User: How does this starting antibody Fv sit on its target, a possible ring-cleaving dioxygenase?

Starting design: VH: QVQLQQSGAELVKPGASVKISCKASGYTFTRHSMNWVKQRPGKGLEWIGQINIGIDIANYNGKFKGKATLTADKSSSTAYMQFSSLTSEDSAVYFCARSNVDLFGAMDYWGQGTTLTVSS VL: DIQMTQTTSSLSASLGDRVSISCRASQDISHFLNWYQQKPDGTVKLLIHYTDNLHSGVPSRFSGSGFGTDYSLTITNLEQEDIATYFCQQSFRGPRTFGAGTKLEIK

Target: MTQFGHDSQGRIIVHRLGHVAIRVQDMNRAKNFYQGLGLSLVWDATDWAYLRLANSNNGIALLSPEYKDAGPHFAFHFSTKEEIELIRLQFIDKGYEVGAIHDHRDGTSSFYLQDPESNWLEILYEPTEGIHSKLNPKLIQ

Predicted starting complex, target first:
């Protein structure tokens, strides 16, 4: 049986589960809970917030009931836009239905798909600065 | 132009099997899932299931597991739904409908419907 | 399964009227709510996906709104061609489920 690696057979390889997005009813209560677990609030808007783990770029997005730009999902993060472009083509080649890549104002880019069980997932390019208060004037600080 | 052309009406006896076809054109068949929907008069619409054409995986509403089988032929761009052990409760109009992940899974194009009559 | 409720089964309105059709989900569906139109001849088409996104070719007199469990479809300036049955449908979690439909008639 031939083992398929990163470079020989076009296998899609993910390395980082970068964030999970969850719907919450009370934004302040949720922010307080996760800050109590040691996460840092790095994006704080009326409709959604992002909290980051202490020593990594991994995080949790909190979505208010009114937030409609995304539903609950999880995301694999990548270091270059070229990576997500290639990965998207690899998903298409394997027969998956994938969304278009959208460029975001904070420098991230991503596309969505569903796994075979219909769970939503995001493939995201996060630049070194990522989702930071410096890149978005609505963030706290 | 996206089109979904379904096979014609069927009149069958209880206990028989039937296979309804849905031929797709105007888009890349393997890039979208195909859904099947049942409509009985006065009962509204029921989702039967979907087949992800590109990976050949079907997911079913639990009500239709063991009753419906979803398949596709990539070479003819045709999706199929087969029913077995038919009863009068299976008399309905059946639609195929393409879904689109960029529309958050909405069914953006529908076939014309196929009327199935199960009669003794 | 997520249950979708359209409490109004039929509606009678005049040409030029404004009508709204309500749809309630048994749990939060996070804006994954679509609206379909079925004409009297049986043809079905997508009107609105993801709460408020108008599908290509649909007149701007159709609009959608809502969040959480409560959604609505609004039709302004009713026209004869709007005689149809309107279904809401959630695509948040399997199985996909529809409301029972609201039949619109022009009096």
């Amino acid at each position: 049986m031939t083992q398929f690696g990163h470079d020989s057979q076009g296998r899609i390889i993910v390395h980082r589960l970068g964030h999970v997005a969850i719907r919450v009813q009370d934004m302040n209560r949720a922010k307080n809970f996760y800050q109590g677990l040691g996460l840092s609030l790095v994006w704080d808007a009326t409709d959604w917030a992002y909290l980051r783990l202490a020593n990594s770029n991994n995080g949790i997005a909190l979505l208010s009931p009114e937030y409609k730009d995304a539903g609950p999902h999880f995301a694999f993060h990548f270091s270059t836009k070229e990576e997500i472009e290639l990965i998207r083509l690899q998903f298409i080649d394997k027969g998956y239905e994938v969304g278009a890549i959208h460029d975001h104002r904070d420098g991230t880019s991503s596309f969505y798909l569903q796994d075979p069980e219909s769970n939503w997932l995001e493939i995201l390019y996060e630049p070194t600065e990522g989702i930071h208060s410096k890149l978005n004037p609505k963030l706290i600080q | 132009q996206v089109q979904l052309q379904q096979s014609g009406a069927e009149l069958v006896k209880p206990g028989a099997s039937v296979k309804i076809s849905c031929k797709a054109s105007g888009y890349t068949f393997t890039r979208h899932s195909m859904n099947w929907v049942k409509q009985r008069p006065g009962k509204g619409l029921e989702w039967i299931g979907q087949i992800n054409i590109g990976i050949d995986i079907a997911n079913y509403n639990g009500k239709f597991k063991g009753k419906a089988t979803l398949t596709a032929d990539k070479s003819s761009s045709t999706a199929y739904m087969q029913f077995s052990s038919l009863t009068s409760e299976d008399s309905a109009v059946y639609f195929c409908a393409r879904s689109n992940v960029d529309l958050f899974g909405a069914m953006d194009y529908w076939g014309q419907g196929t009327t199935l009559t199960v009669s003794s | 399964d997520i249950q979708m409720t359209q409490t109004t089964s039929s509606l009678s309105a005049s040409l030029g009227d404004r009508v709204s059709i309500s749809c309630r989900a048994s749990q939060d569906i996070s804006h994954f709510l679509n609206w379909y139109q079925q004409k009297p001849d049986g043809t079905v088409k997508l009107l609105i996906h993801y709460t408020d996104n108008l599908h290509s070719g649909v007149p701007s007199r159709f609009s959608g709104s809502g969040f959480g469990t409560d959604y609505s479809l609004t039709i302004t300036n009713l026209e004869q061609e709007d005689i149809a049955t309107y279904f809401c449908q959630q695509s948040f979690r399997g199985p996909r489920t529809f409301g029972a439909g609201t039949k619109l008639e022009i009096k």

Expert: All structures and outcomes here are computed predictions, not measurements. Numbering is sequential along each chain.

Heavy-chain Val101 in CDR-H3 rests against target Glu97, Val98 and Trp120, while CDR-H2 covers target Gly95, Tyr96 and Pro116. The light chain holds the target loop from Pro65 to Pro72 and also reaches target Arg23 and Trp120.

User: What does heavy-chain Val101Asn do to this baseline?

Expert: Computed binding goes down. Valine supplies nonpolar packing and a backbone hydrogen bond to target Glu97, whereas asparagine cannot be placed reliably. A polar amide probably suits the patch at target Val98 and Trp120 poorly.

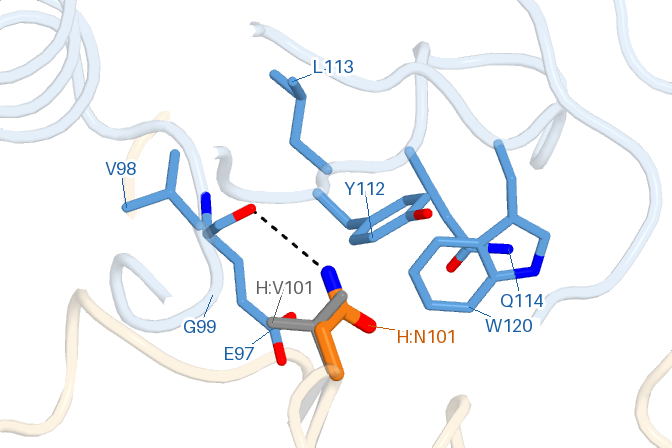
Heavy-chain Val101Asn, old side chain gray and new orange, with target residues including Glu97, Val98 and Trp120 in blue. These views use one predicted model apiece and draw its polar contacts as dashes; the text counts only contacts that most of the models share.

User: And heavy-chain Ile55Thr?

Expert: It is predicted to be tolerated, without displacing the baseline. This CDR-H2 residue keeps target Gly95 and Tyr96 but loses Pro116, suggesting that contact is dispensable, though added light-chain contacts may compensate.

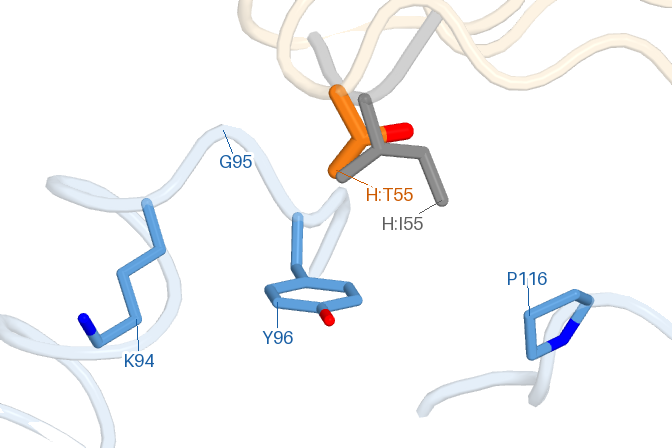
Heavy-chain Ile55Thr beside target Gly95, Tyr96 and Pro116.

User: What about heavy-chain Val101Thr?

Expert: It comes out behind in the prediction, so valine stays. Threonine's placement is uncertain, but it is nearly valine's shape with a hydroxyl replacing a methyl, which again points to polarity as the problem.

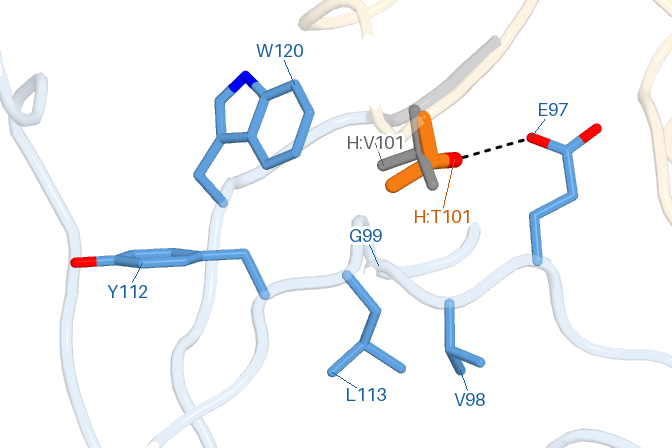
Heavy-chain Val101Thr with target Glu97, Val98 and Trp120.

User: How does heavy-chain Asn52Arg fare?

Expert: Computed binding goes up sharply, making this the baseline. In CDR-H2, asparagine only grazes target Gly95. Arginine forms a salt bridge with target Glu97, lies against Gln114 and hydrogen-bonds to the backbone of Gln114 and Asp115. A longer polar side chain seems to span a gap here.

Elsewhere, light-chain Asp28 gains a hydrogen bond to target Gln25, while heavy-chain Val101 loses its backbone bond and heavy-chain Ile55 leaves target Pro116.

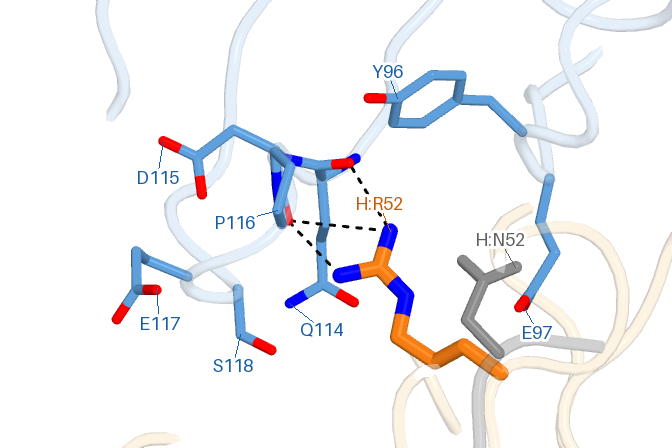
Heavy-chain Asn52Arg with target Glu97, Gln114 and Asp115.

User: What happens with light-chain Asp52Arg + Phe92Leu?

Expert: The modelled interface deteriorates badly, and both are dropped. Reversing the CDR-L2 charge trades a salt bridge with target Lys68 for one with Glu66, while leucine in CDR-L3 loses the ring's contact with target Pro72. Light-chain hydrogen bonds to target Arg23 and Gln25 also vanish, although heavy-chain Phe104 gains packing. Either mutation, or both, could be responsible.

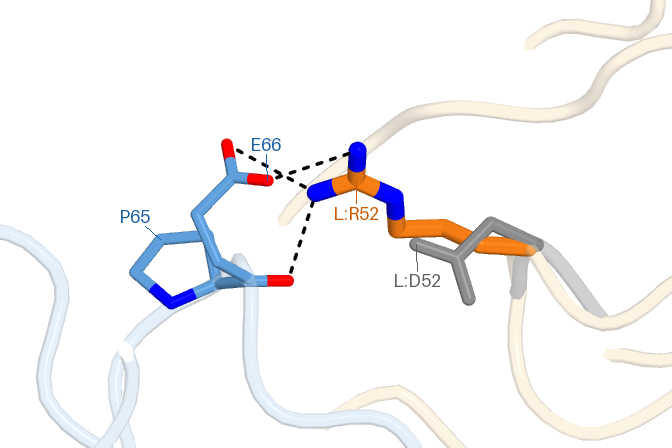
Light-chain Asp52Arg near target Pro65 and Glu66, with the old binder overlaid on the new pose.

User: And heavy-chain Gly105Met?

Expert: It is predicted to be advantageous and joins the baseline. Glycine in CDR-H3 hardly reaches target Trp120, whereas methionine settles against it. The flexible, nonpolar side chain plausibly fills space beside the indole ring.

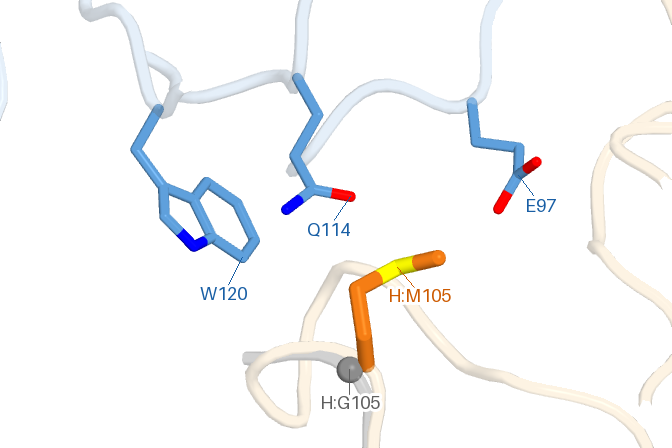
Heavy-chain Gly105Met with target Glu97, Gln114 and Trp120.

User: What about heavy-chain Phe104Arg + light-chain Gly94Leu?

Expert: The pair comes out ahead in the prediction, and both carry forward. In CDR-H3, arginine brushes target Trp120 as phenylalanine does, and also skims Asp69. In CDR-L3, leucine just reaches target Ser118, where glycine has no lasting contact. Charge attraction to target Asp69 may help, but such faint contacts explain little, and neither mutation can be credited alone.

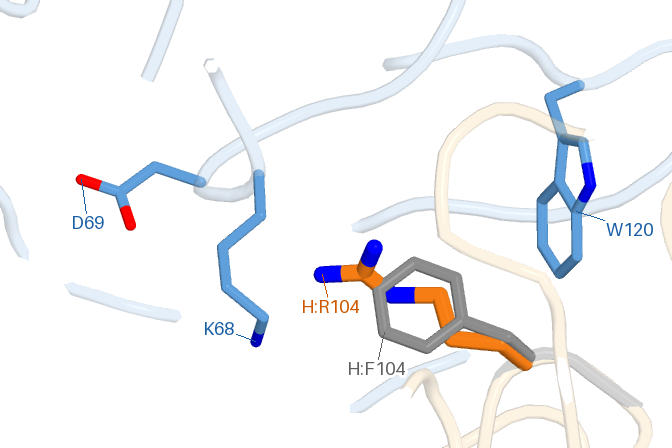
Heavy-chain Phe104Arg near target Lys68, Asp69 and Trp120.

User: What does heavy-chain Gly54Ser do?

Expert: Computed binding goes down steeply, so glycine stays. Glycine merely skirts target Lys94 and Gly95; serine lies against Gly95, and heavy-chain Arg52 loses its salt bridge to target Glu97. CDR-H2 may need glycine's small size or backbone freedom to sit well.

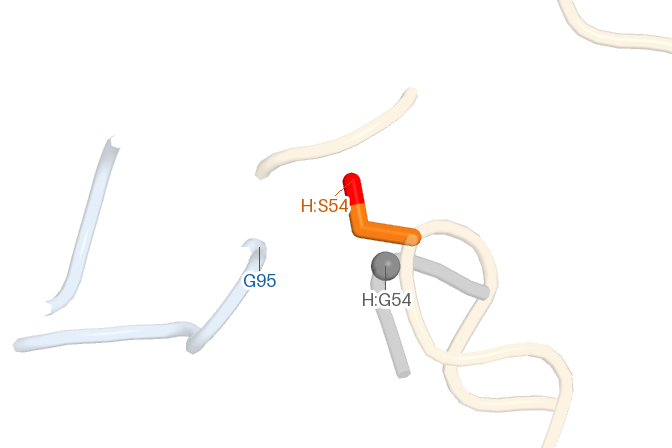
Heavy-chain Gly54Ser beside target Gly95.

User: How does the round with light-chain Ser30His + Arg96Asn go?

Expert: The prediction comes out level, and neither is kept. Histidine in CDR-L1 preserves serine's hydrogen bond to target Arg23 and adds packing on Arg23 and Pro72, but light-chain Phe92 loses that proline, perhaps an even trade. Asparagine in CDR-L3 gives up only a glancing contact with target Gln114.

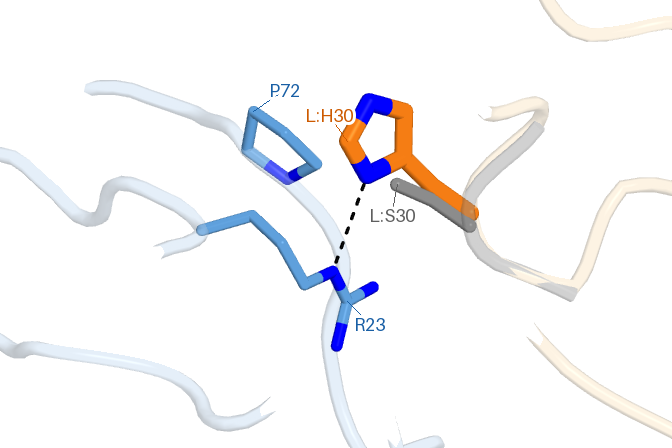
Light-chain Ser30His with target Arg23 and Pro72.

User: And heavy-chain Gly54Asp?

Expert: It is predicted to be severely damaging and is discarded. Like serine, aspartate meets target Gly95 while the salt bridge from heavy-chain Arg52 disappears. That neutral and acidic replacements behave alike suggests the trouble is having a side chain here at all.

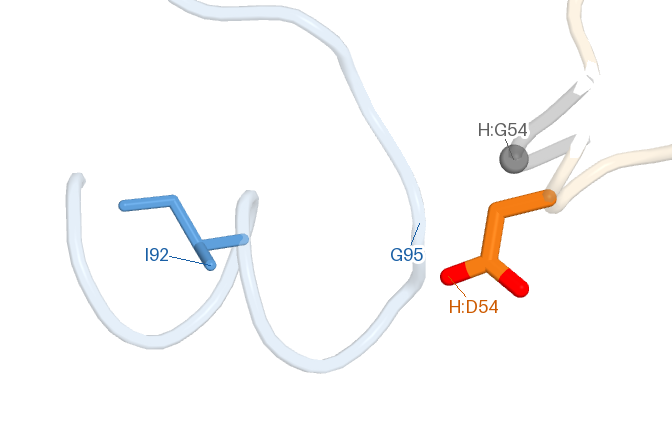
Heavy-chain Gly54Asp near target Ile92 and Gly95.

User: What about heavy-chain Met107Leu?

Expert: Computed binding holds steady, and the baseline stands. Neither residue makes sustained target contact from this CDR-H3 position, so one nonpolar side chain apparently substitutes for the other.

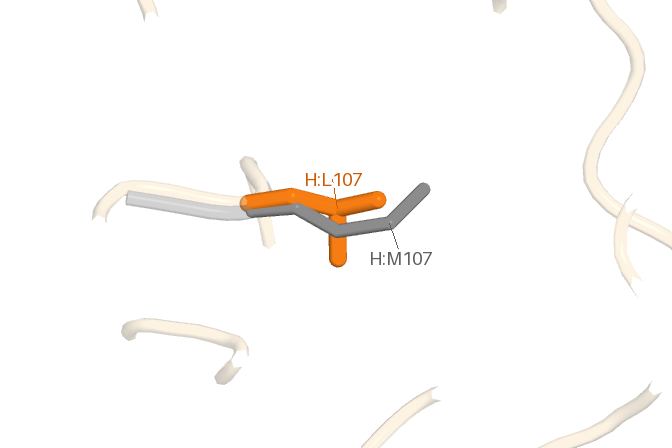
Heavy-chain Met107Leu, with no target residue near enough to show.

User: What happens with heavy-chain Arg52Gln?

Expert: It comes out about even in the prediction, so arginine remains. Glutamine replaces arginine's salt bridge and backbone contacts with a hydrogen bond to the backbone of target Pro116. Heavy-chain Ile55 regains that proline, and light-chain Leu94 settles onto target Ser118.

Reaching this stretch of backbone may therefore matter more than charge. Losing the salt bridge is also unlikely to explain the heavy-chain Gly54 results by itself.

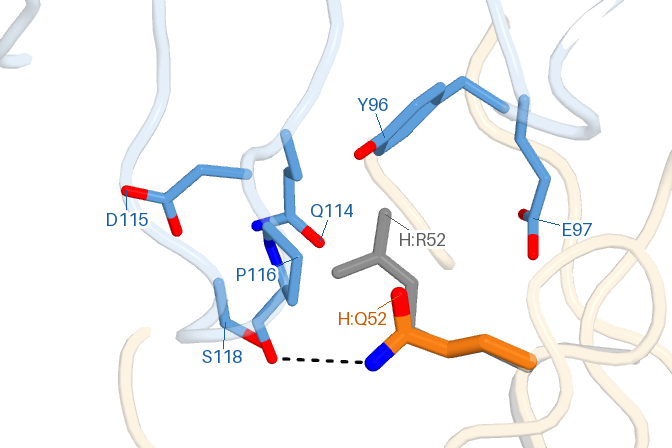
Heavy-chain Arg52Gln with target Glu97, Gln114, Asp115 and Pro116.

User: And heavy-chain Ile57Val + Met107Leu?

Expert: The pair is predicted to be tolerated, but is not adopted. The shorter valine in CDR-H2 largely withdraws from target Pro116 while heavy-chain Ile55 picks it up, possibly compensating. The leucine again has no stable target contact.

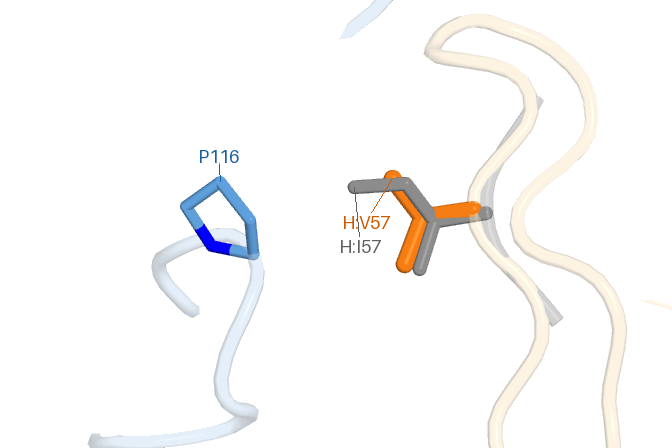
Heavy-chain Ile57Val beside target Pro116.

User: How does heavy-chain Asp102Glu fare?

Expert: Computed binding hardly moves, and aspartate stays. Glutamate in CDR-H3 keeps the hydrogen bond to the backbone of target Ala100 and adds one to target His102. The cost of ordering and desolvating the longer side chain may cancel that gain.

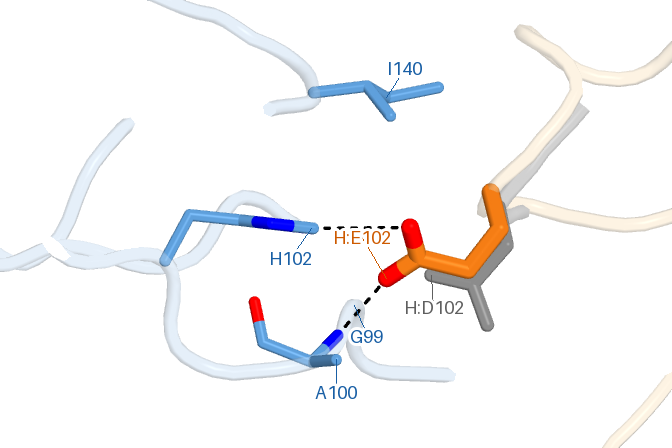
Heavy-chain Asp102Glu with target Gly99, Ala100 and His102.

User: What about heavy-chain Ile57His?

Expert: The modelled interface neither improves nor deteriorates, leaving the baseline in place. Histidine only brushes target Pro116, again suggesting that isoleucine's closer packing contributes little.

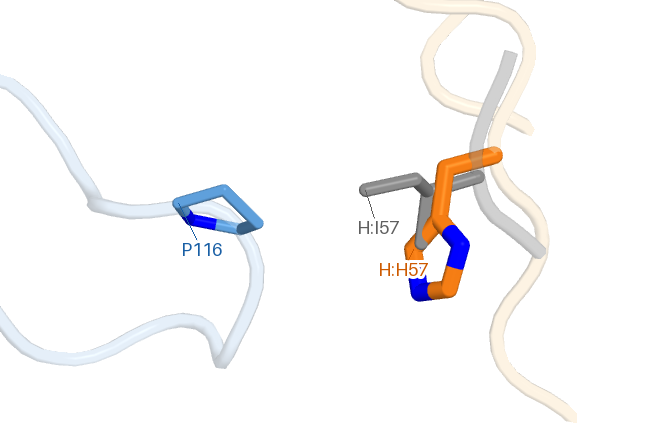
Heavy-chain Ile57His beside target Pro116.

User: And heavy-chain Ile55Leu + light-chain His31Tyr?

Expert: Predicted binding is much the same, and neither carries forward. Leucine covers target Gly95 and Tyr96 as isoleucine does. Tyrosine in CDR-L1 keeps the bond to target Pro65's backbone, shifts another backbone bond from Tyr67 to Glu66, and rests on Tyr67 as well as Lys68. Both appear to fill their predecessors' roles.

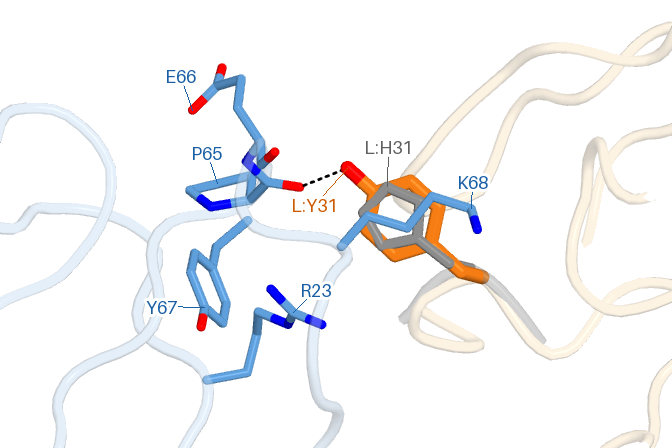
Light-chain His31Tyr with target Pro65, Glu66, Tyr67 and Lys68.

User: Which design is best overall?

Expert: The baseline carrying heavy-chain Asn52Arg + Phe104Arg + Gly105Met and light-chain Gly94Leu. It comes out far ahead of the start in the prediction, with a confidently modelled interface.

Final design: VH: QVQLQQSGAELVKPGASVKISCKASGYTFTRHSMNWVKQRPGKGLEWIGQIRIGIDIANYNGKFKGKATLTADKSSSTAYMQFSSLTSEDSAVYFCARSNVDLRMAMDYWGQGTTLTVSS VL: DIQMTQTTSSLSASLGDRVSISCRASQDISHFLNWYQQKPDGTVKLLIHYTDNLHSGVPSRFSGSGFGTDYSLTITNLEQEDIATYFCQQSFRLPRTFGAGTKLEIK

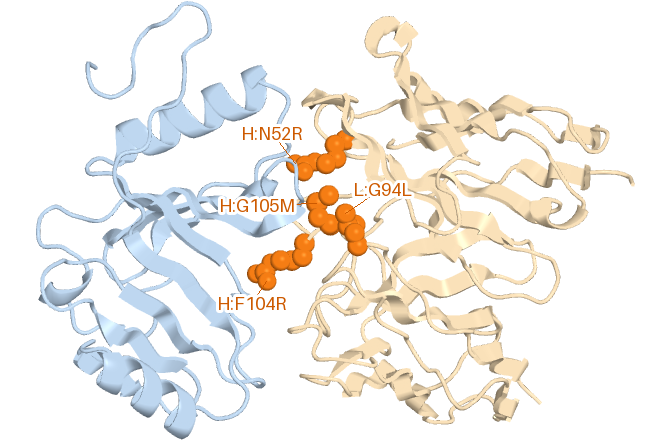
The whole final complex, target pale blue and binder pale orange, with side chains that differ from the start as orange spheres.

User: What does this target want from a binder?

Expert: The predictions favor nonpolar cover for target Trp120, supplied by heavy-chain Val101 and Met105 alongside light-chain Phe32. They also favor a long hydrogen-bonding side chain, arginine or glutamine, at heavy-chain 52, reaching the target backbone from Gln114 to Pro116. Heavy-chain Arg104 and light-chain Leu94 are supported only as a pair.

On the target's Pro65 to Pro72 loop, the favored design places acidic light-chain Asp52 at target Lys68 and aromatic rings at light-chain 31, 50, 67 and 92, though none is varied alone. Heavy-chain 55, 57, 102 and 107 accept the replacements tried, without gain.

The predictions argue against polar residues at heavy-chain 101, replacing heavy-chain Gly54, and combining charge reversal at light-chain 52 with loss of the ring at light-chain 92.